# Minibinder design against the Making large colonies protein

The target was a segment of the Making large colonies protein (Mlc), a regulator of sugar uptake genes in Enterobacteriaceae. Its site comprised an exposed strand, H86 to S93, with helices carrying L125 to W143 on one side and Y22 and A57 on the other.

Target sequence: MVADSQPGHIDQIKQTNAGAVYRLIDQLGPVSRIDLSRFAQLAPASITKIVREMLEAHLVQETEIQDPGSRGRPAVGLMVETEAWHYLSVRISRGEIHLALRDLSSKLVVEEQLELALQHEQPFLSRVVEHIDRFLFAIKRSWNA

Starting binder, 74 residues: DDDFIDVEKLFKMLIKLMKKKAKEQAKAYEENGKPPLNFRIIVEVDVDDGGKPKRARRIYLISSKGPEIELDEE

The predicted pose of the binder on its target:
């Protein structure tokens, strides 16, 4: 391939590897790094780096795995983290947006629905993003309380 | 016939915004000893302009550190 227009493929490959590892942990957890390397078909060093980043980001957590057949000492497995998330729902239809934020128990924290003019003078997407930014700023004050 | 929304551009702009917000909160969080804010973002786009309705739905996991993760659910 002679085209020079493919810079985004490298970024997508990185996201695909991390996504694949996360999905495996979600499906198979508790799961060891060794098993992740095998299932994802990634080198152990790659698994180590990806998992470290996910642990620091609180996307996954470590847990103890029973492994009575090998050495009698507990092994370390990985599970997805489910306790530190907020869910932002963004629904956009013609002339209208709906935003909802829910906490860890799916309890509605705050919700907003607005009509946005469909005039052609301003990019609609920029207005949507600015509104989401303002919505999240208001929530930030509540979080810091 | 102006398409209502460039969905790919929307997702790129939203991911950038949410990552910035997560990083800002993580700094405040470290100072206060609270867990970081992580976002599981569900974006639904309904196109309702008289033609065939279309819905684009994506789920992203966005945190202050680590990679952005797209979950491929329709």
């Amino acid at each position: 391939m002679v085209a020079d227009s493919q810079p985004g493929h490298i970024d997508q490959i990185k996201q695909t590897n991390a996504g694949a590892v996360y999905r495996l942990i979600d499906q198979l957890g508790p799961v060891s790094r060794i098993d992740l390397s095998r299932f994802a078909q990634l080198a152990p060093a790659s698994i180590t780096k990806i998992v470290r980043e996910m642990l620091e980001a609180h996307l996954v957590q470590e847990t103890e795995i029973q492994d009575p057949g090998s050495r009698g000492r507990p092994a370390v497995g990985l599970m997805v983290e489910t306790e530190a998330w907020h869910y932002l729902s963004v629904r956009i239809s013609r002339g209208e947006i709906h935003l909802a934020l829910r906490d860890l128990s799916s309890k509605l924290v705050v919700e907003e629905q607005l009509e946005l003019a469909l005039q052609h003078e301003q990019p609609f997407l920029s207005r949507v993003v600015e509104h989401i930014d303002r919505f999240l700023f208001a929530i930030k004050r509540s979080w810091n309380a | 016939d102006d398409d209502f929304i460039d969905v790919e551009k929307l997702f790129k702009m939203l991911i950038k915004l949410m990552k910035k917000k997560a990083k800002e909160q993580a700094k405040a969080y470290e100072e206060n000893g609270k867990p970081p804010l992580n976002f599981r973002i569900i974006v639904e786009v309904d196109v309702d302009d008289g033609g065939k309705p279309k819905r684009a739905r994506r789920i992203y996991l966005i945190s202050s550190k680590g990679p952005e993760i797209e979950l491929d659910e329709e």

The binder's first strand paired with the target's strand, its helix covered the L125 side, and its other strands faced the target's Y22. All structures and binding effects here were computed, not measured. Each variant was made from, and compared with, the best design so far, called the template. Edits always refer to the binder.

## The strand end and the helix face

For the variant E24->K, D46->G and L61->F, the predicted binding outlook was strongly negative, and the template stayed. No reliable pose emerged. Binder D46 had formed a salt bridge with target R91 and backbone hydrogen bonds with I92, and flexible glycine may have loosened this end of the strand. L61 had rested against the target's Y22 and W85, while E24 had no lasting target contact.

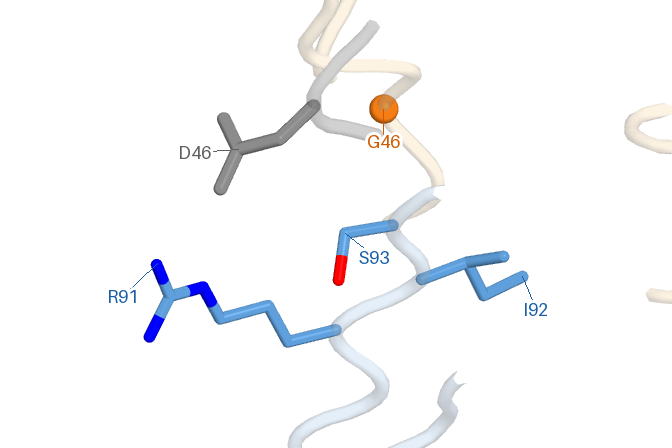
D46->G overlaid on the template's pose near target R91, I92 and S93, with the old side chain gray, the new one orange and target residues blue. Each close-up shows one of several predicted models, with close polar atoms joined by dashes; some don't hold up in repeat predictions, and the text doesn't count them.

D6->R, L10->F and I42->V seemed to hurt predicted binding and were dropped. At binder position 10, phenylalanine kept the contact with target L125 but not I92. V42 preserved the strand pairing and touched target Y87, and R6 lost a marginal contact with L125. The binder's F4 and I5 also lost packing, suggesting a looser N-terminal end.

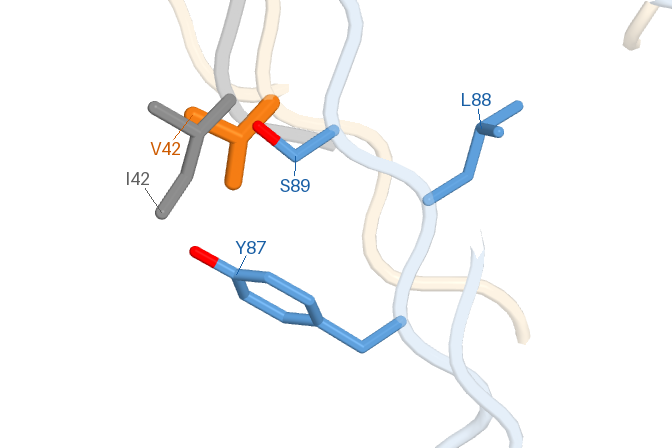
I42->V beside target Y87, L88 and S89.

With L10->I, M13->R, M18->V and P67->E, the binder was predicted to bind far less readily, and no dependable pose was found. Binder M13 had lain on target L125 and V129, and M18 on L88 and L136. A charge and a shorter side chain plausibly suited this hydrophobic face poorly, although the contacts of L10 with target I92 and P67 with target A18 were also at stake. The template stayed.

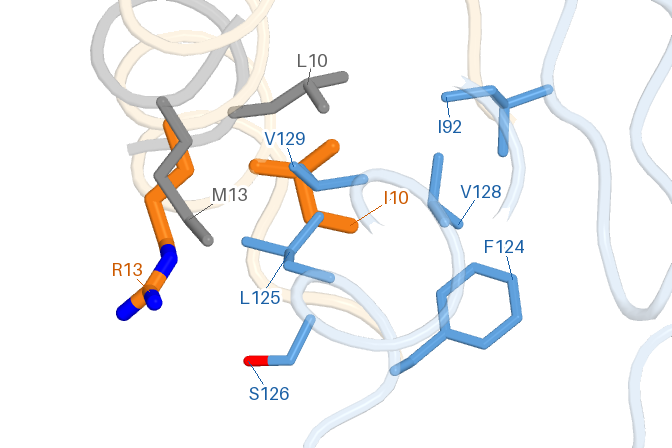
L10->I and M13->R overlaid on the template's pose near target I92, L125 and V129.

## Along the paired strand

The computed outlook for I5->F, R40->E, I62->W and I69->M was negative, so they were dropped. The pose shifted. Binder E40 kept its backbone bonds to target H86 and L88 but lost the packing that arginine's long side chain had made on Y87. F5 left the target's I92 and F124, M69 left Y22, and W62 found no stable contact.

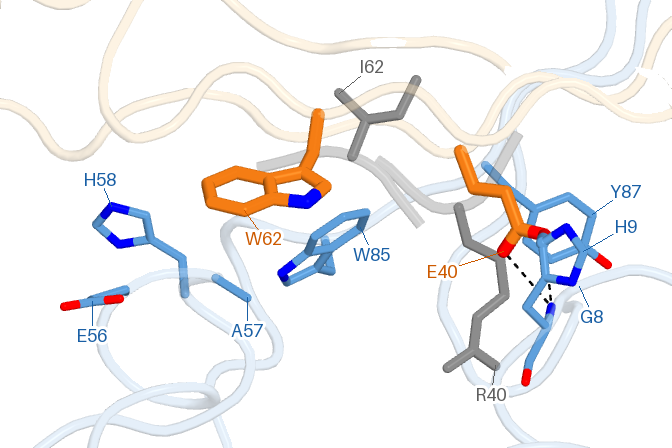
R40->E and I62->W near target H58, W85 and Y87.

L17->I, N38->V, K65->R and I69->M appeared to weaken predicted binding, gave no trustworthy pose and were set aside. Binder N38 had hydrogen-bonded to the backbone of target A57 and H58, which a valine side chain cannot do. The other edits altered residues facing the target's I132, A57 and Y22, so the cause remained open.

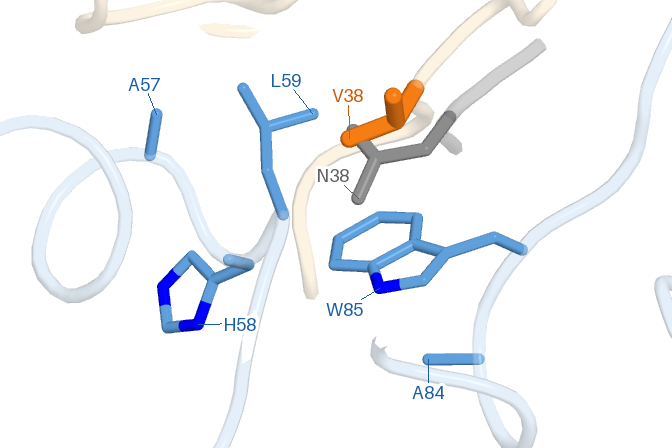
N38->V near target A57, H58 and W85.

With L10->V and N38->K, the binder was expected to bind more readily, and this variant became the template. Binder K38 hydrogen-bonded to the backbone of target H58 and E83, packed along H58, A84 and W85, and kept the pairing with H86. Lysine seemed well suited, with a nonpolar stem to lie on the surface and an amine to reach backbone carbonyls. V10 retained only the contact with target L125. Neither edit was tested alone.

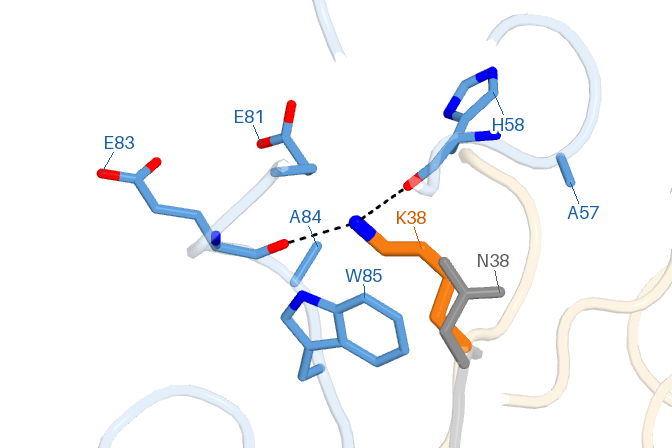
N38->K among target H58, E83, A84 and W85.

F4->L, E44->K, P67->L and L71->F had a strongly negative predicted outlook and were not adopted. The binder could not be placed with confidence. Its E44 had paired with target V90 and I92, so lysine there may have been repelled by the intervening R91. Binder F4, P67 and L71 had touched the target's R94, E53 and Y22, respectively.

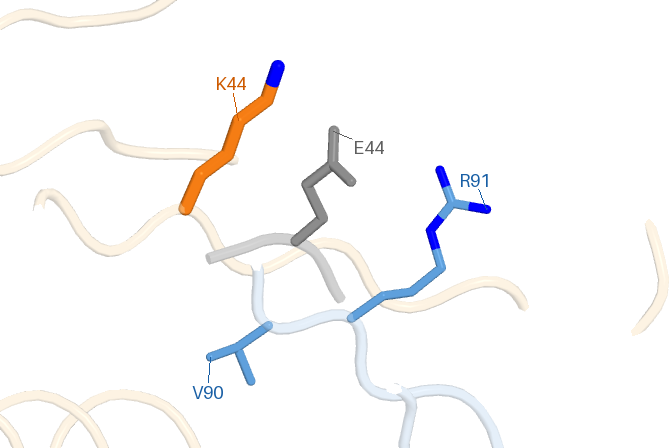
E44->K overlaid on the template's pose beside target V90 and R91.

K9->Y and F39->R seemed to hurt modelled binding badly, leaving no credible pose, and the template stayed. Binder F39 had packed against target H86 and W143, where arginine would have put a charge into an aromatic setting. The effect of replacing K9, which lay on target L125, could not be separated out.

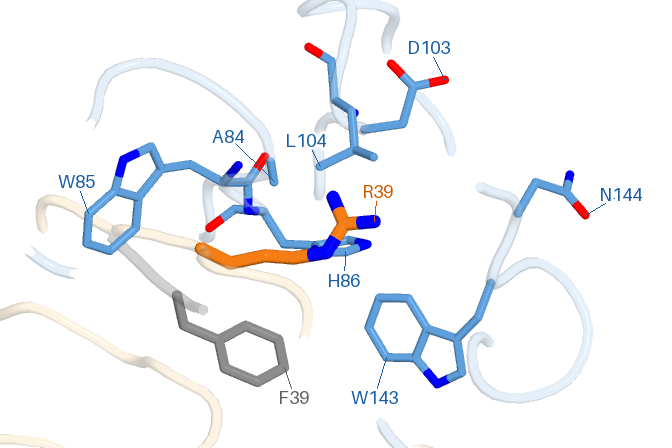
F39->R overlaid on the template's pose near target H86 and W143.

Carrying I5->V and R40->P, the binder was predicted to bind much less readily, and both edits were dropped. The pose was again unresolved. Proline has no backbone NH, so it could not fully reproduce the pairing of binder R40 with target H86 and L88. Valine also shortened a side chain that had touched target F124.

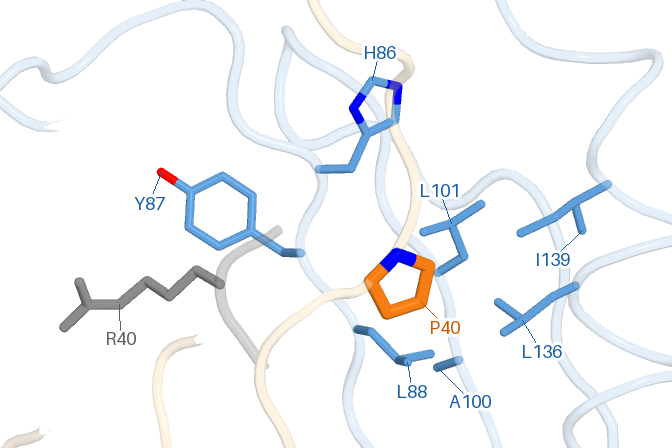
R40->P overlaid on the template's pose beside target H86, Y87 and L88.

## The flanking helices and loops

For D3->L and L71->S, the computed outlook was sharply negative, with no reliable pose, and the template stayed. Binder D3 had only grazed target L118, whereas L71 had packed against Y22. Replacing that leucine with a small polar residue was the more obvious liability, though this remained an inference.

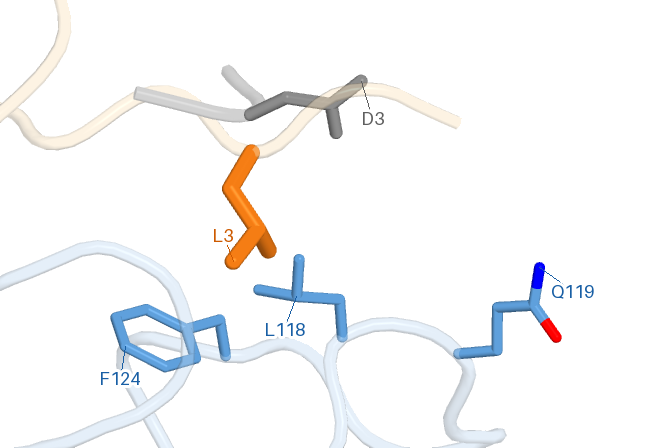
D3->L near target L118, Q119 and F124.

L17->F, E44->D, P67->L and E68->V seemed to help predicted binding, and all entered the template. The larger ring of binder F17 added target V129 to the existing I132 and D133 contacts. D44 kept the strand pairing and lay against the oppositely charged target R91. L67 extended from target E53 to M54 and A57, while V68 made no persistent contact. Broader packing plausibly contributed, but P67->L had also appeared in a much poorer variant, so it was no guarantee by itself.

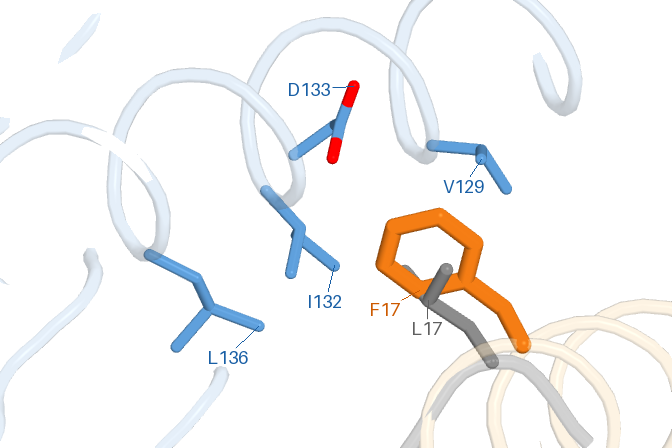
L17->F against target V129, I132, D133 and L136.

With Y29->A, R40->P, I41->L and I42->T, the binder was expected to bind far less readily, and the template stayed. Binder P40 kept its backbone bond to target L88 but lost the one to H86, consistent with the missing NH. A29 gave up tyrosine's hydrogen bond to the backbone of target W143 and its packing on N144. L41 and T42 preserved their predecessors' contacts.

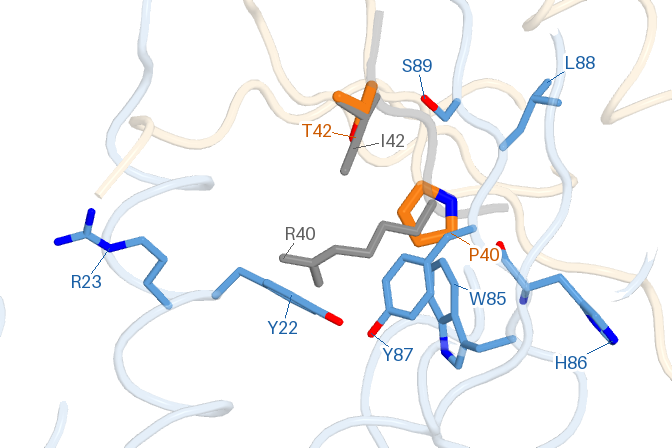
R40->P and I42->T along target W85 to S89.

## The two ends of the paired strand

The predicted outlook for D46->P and K65->Y was negative, and neither was kept. Binder P46 touched target I92 but lost the backbone pairing with it, along with the salt bridge to R91 and the hydrogen bond to S93. Binder D44 picked up a salt bridge to R91, and Y65 added target H58 to its A57 contact, but these gains apparently did not offset the frayed strand end.

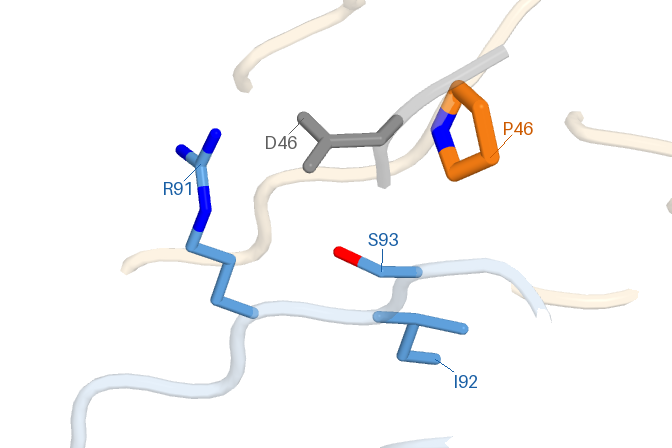
D46->P beside target R91, I92 and S93.

K38->F and D72->Y appeared to damage modelled binding severely and were discarded. The pose moved, and binder F38 ended up on target L136, without lysine's bond to the E83 backbone or the pairing with H86. Y72 lost a backbone hydrogen bond to target R23. As with valine earlier, the result suggested that position 38 needed a hydrogen-bonding tip.

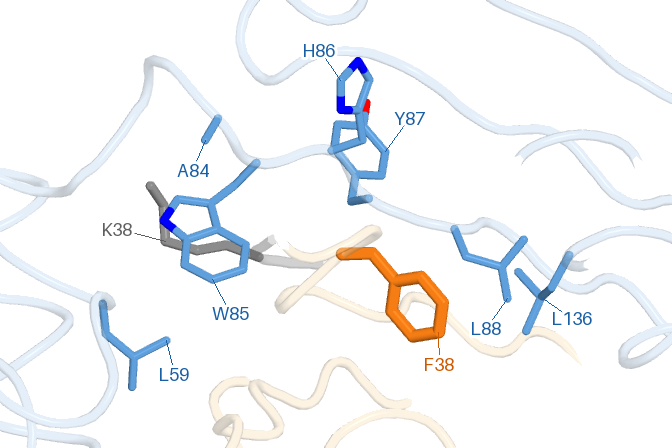
K38->F with target W85, H86 and L136.

After F39->A and L71->A, the binder was predicted to bind less readily, so the template stayed. Binder A39 only brushed target W85 and H86, where phenylalanine had packed against H86 and W143. A71 hardly reached target R23, whereas leucine had covered G19, Y22 and R23. Both edits removed hydrophobic bulk, the likely cost.

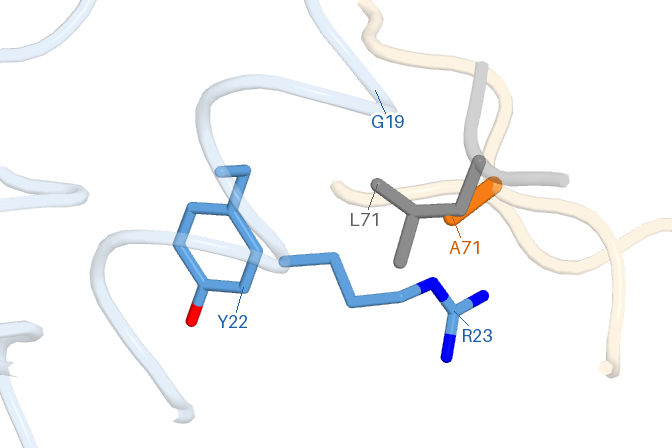
L71->A facing target G19, Y22 and R23.

K23->I, Q25->I and D46->L had a positive computed outlook and formed the new template. Binder L46 gave up the salt bridge to target R91 but packed against R91 and S93 and, unlike proline, kept the backbone pairing with I92. The charge at this position was therefore dispensable in this setting. Binder I25 lay on target K140, where glutamine had touched W143, and I23 made no lasting contact. The gain could not be assigned to one edit.

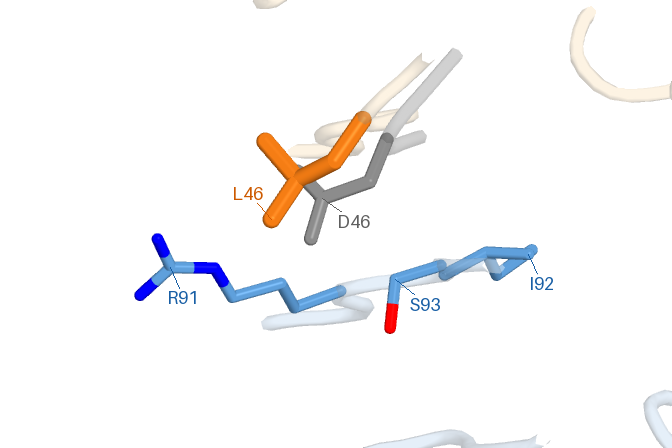
D46->L against target R91, I92 and S93.

R40->P, I41->L, L46->S and E74->Q seemed to hurt predicted binding greatly and were dropped. The paired strand slid along the target. Binder P40 lost its backbone bonds and moved to target H58, L59 and W85, L41 moved from L88 to H86, and S46 paired with V90 and I92. Q74 also lost the salt bridge to target R23. Proline again looked incompatible with full pairing at position 40.

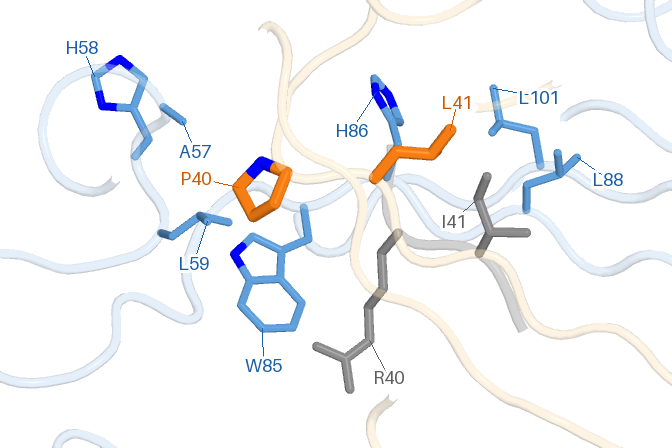
R40->P and I41->L near target H58, W85, H86 and L88, with the old binder overlaid on the new pose.

With M18->T, R40->K and D48->L, the binder was expected to bind far less readily, and the template stayed. Binder K40 retained the backbone pairing and the contact with target Y87, and position 48 had no stable target contact before or after. The clearest change was that T18 lost target L88 and scarcely reached L136. Like valine earlier, threonine was probably too short to replace methionine, although neither was tested alone.

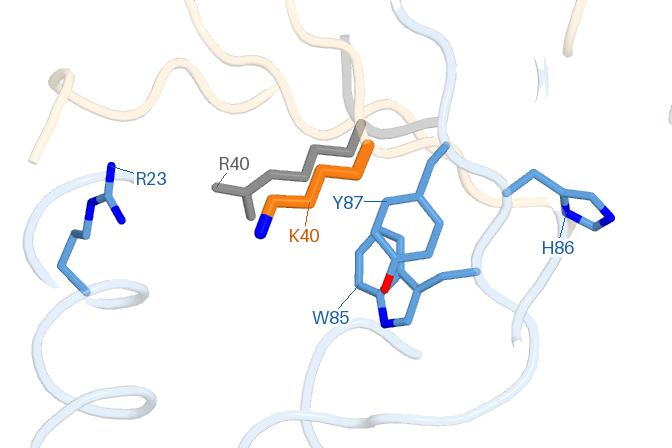
R40->K near target R23, W85, H86 and Y87.

## What the target wanted

The best design was the template left by K23->I, Q25->I and D46->L. It also carried L10->V, L17->F, N38->K, E44->D, P67->L and E68->V. Its predicted binding was far better than the starting design's, and its interface was modelled with confidence.

Final binder: DDDFIDVEKVFKMLIKFMKKKAIEIAKAYEENGKPPLKFRIIVDVLVDDGGKPKRARRIYLISSKGLVIELDEE

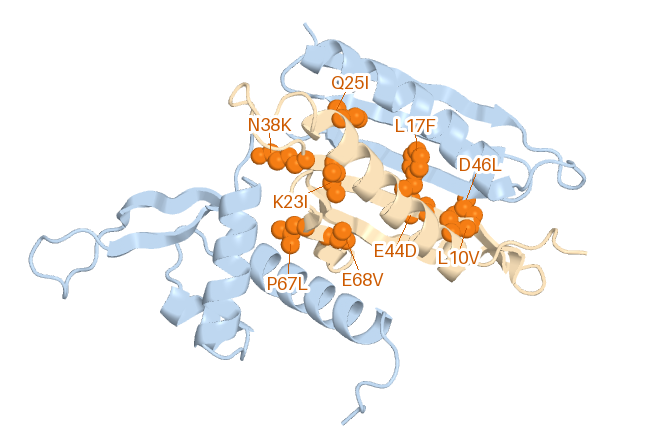
The final complex, with the target pale blue, the binder pale orange and side chains that differ from the start as orange spheres.

The predictions favored an unbroken binder strand from position 38 to 46, paired with target H86, L88, V90 and I92. Along it, they favored a long hydrogen-bonding side chain at 38, an aromatic ring at 39 and an acidic residue at 44 near target R91. Leucine suited position 46, and arginine remained at 40 despite the nearby like charge of target R23.

On the helix, the predictions favored hydrophobic V10, M13, F17 and M18 over the target's L125, V129, I132, L136 and L88, bordered by a salt bridge from binder K21 to target D133. Binder Y29 covered target W143 and N144. On the other flank, binder L61 and L71 packed around target Y22, L67 lay on E53, M54 and A57, and E74 formed a salt bridge with R23.

The changes to avoid, by these predictions, were proline at binder positions 40 or 46, nonpolar residues at 38, small side chains at 18, 39 or 71, and positive charge at 13, 39 or 44. Every variant combined several edits, so these preferences were inferred from patterns rather than isolated effects.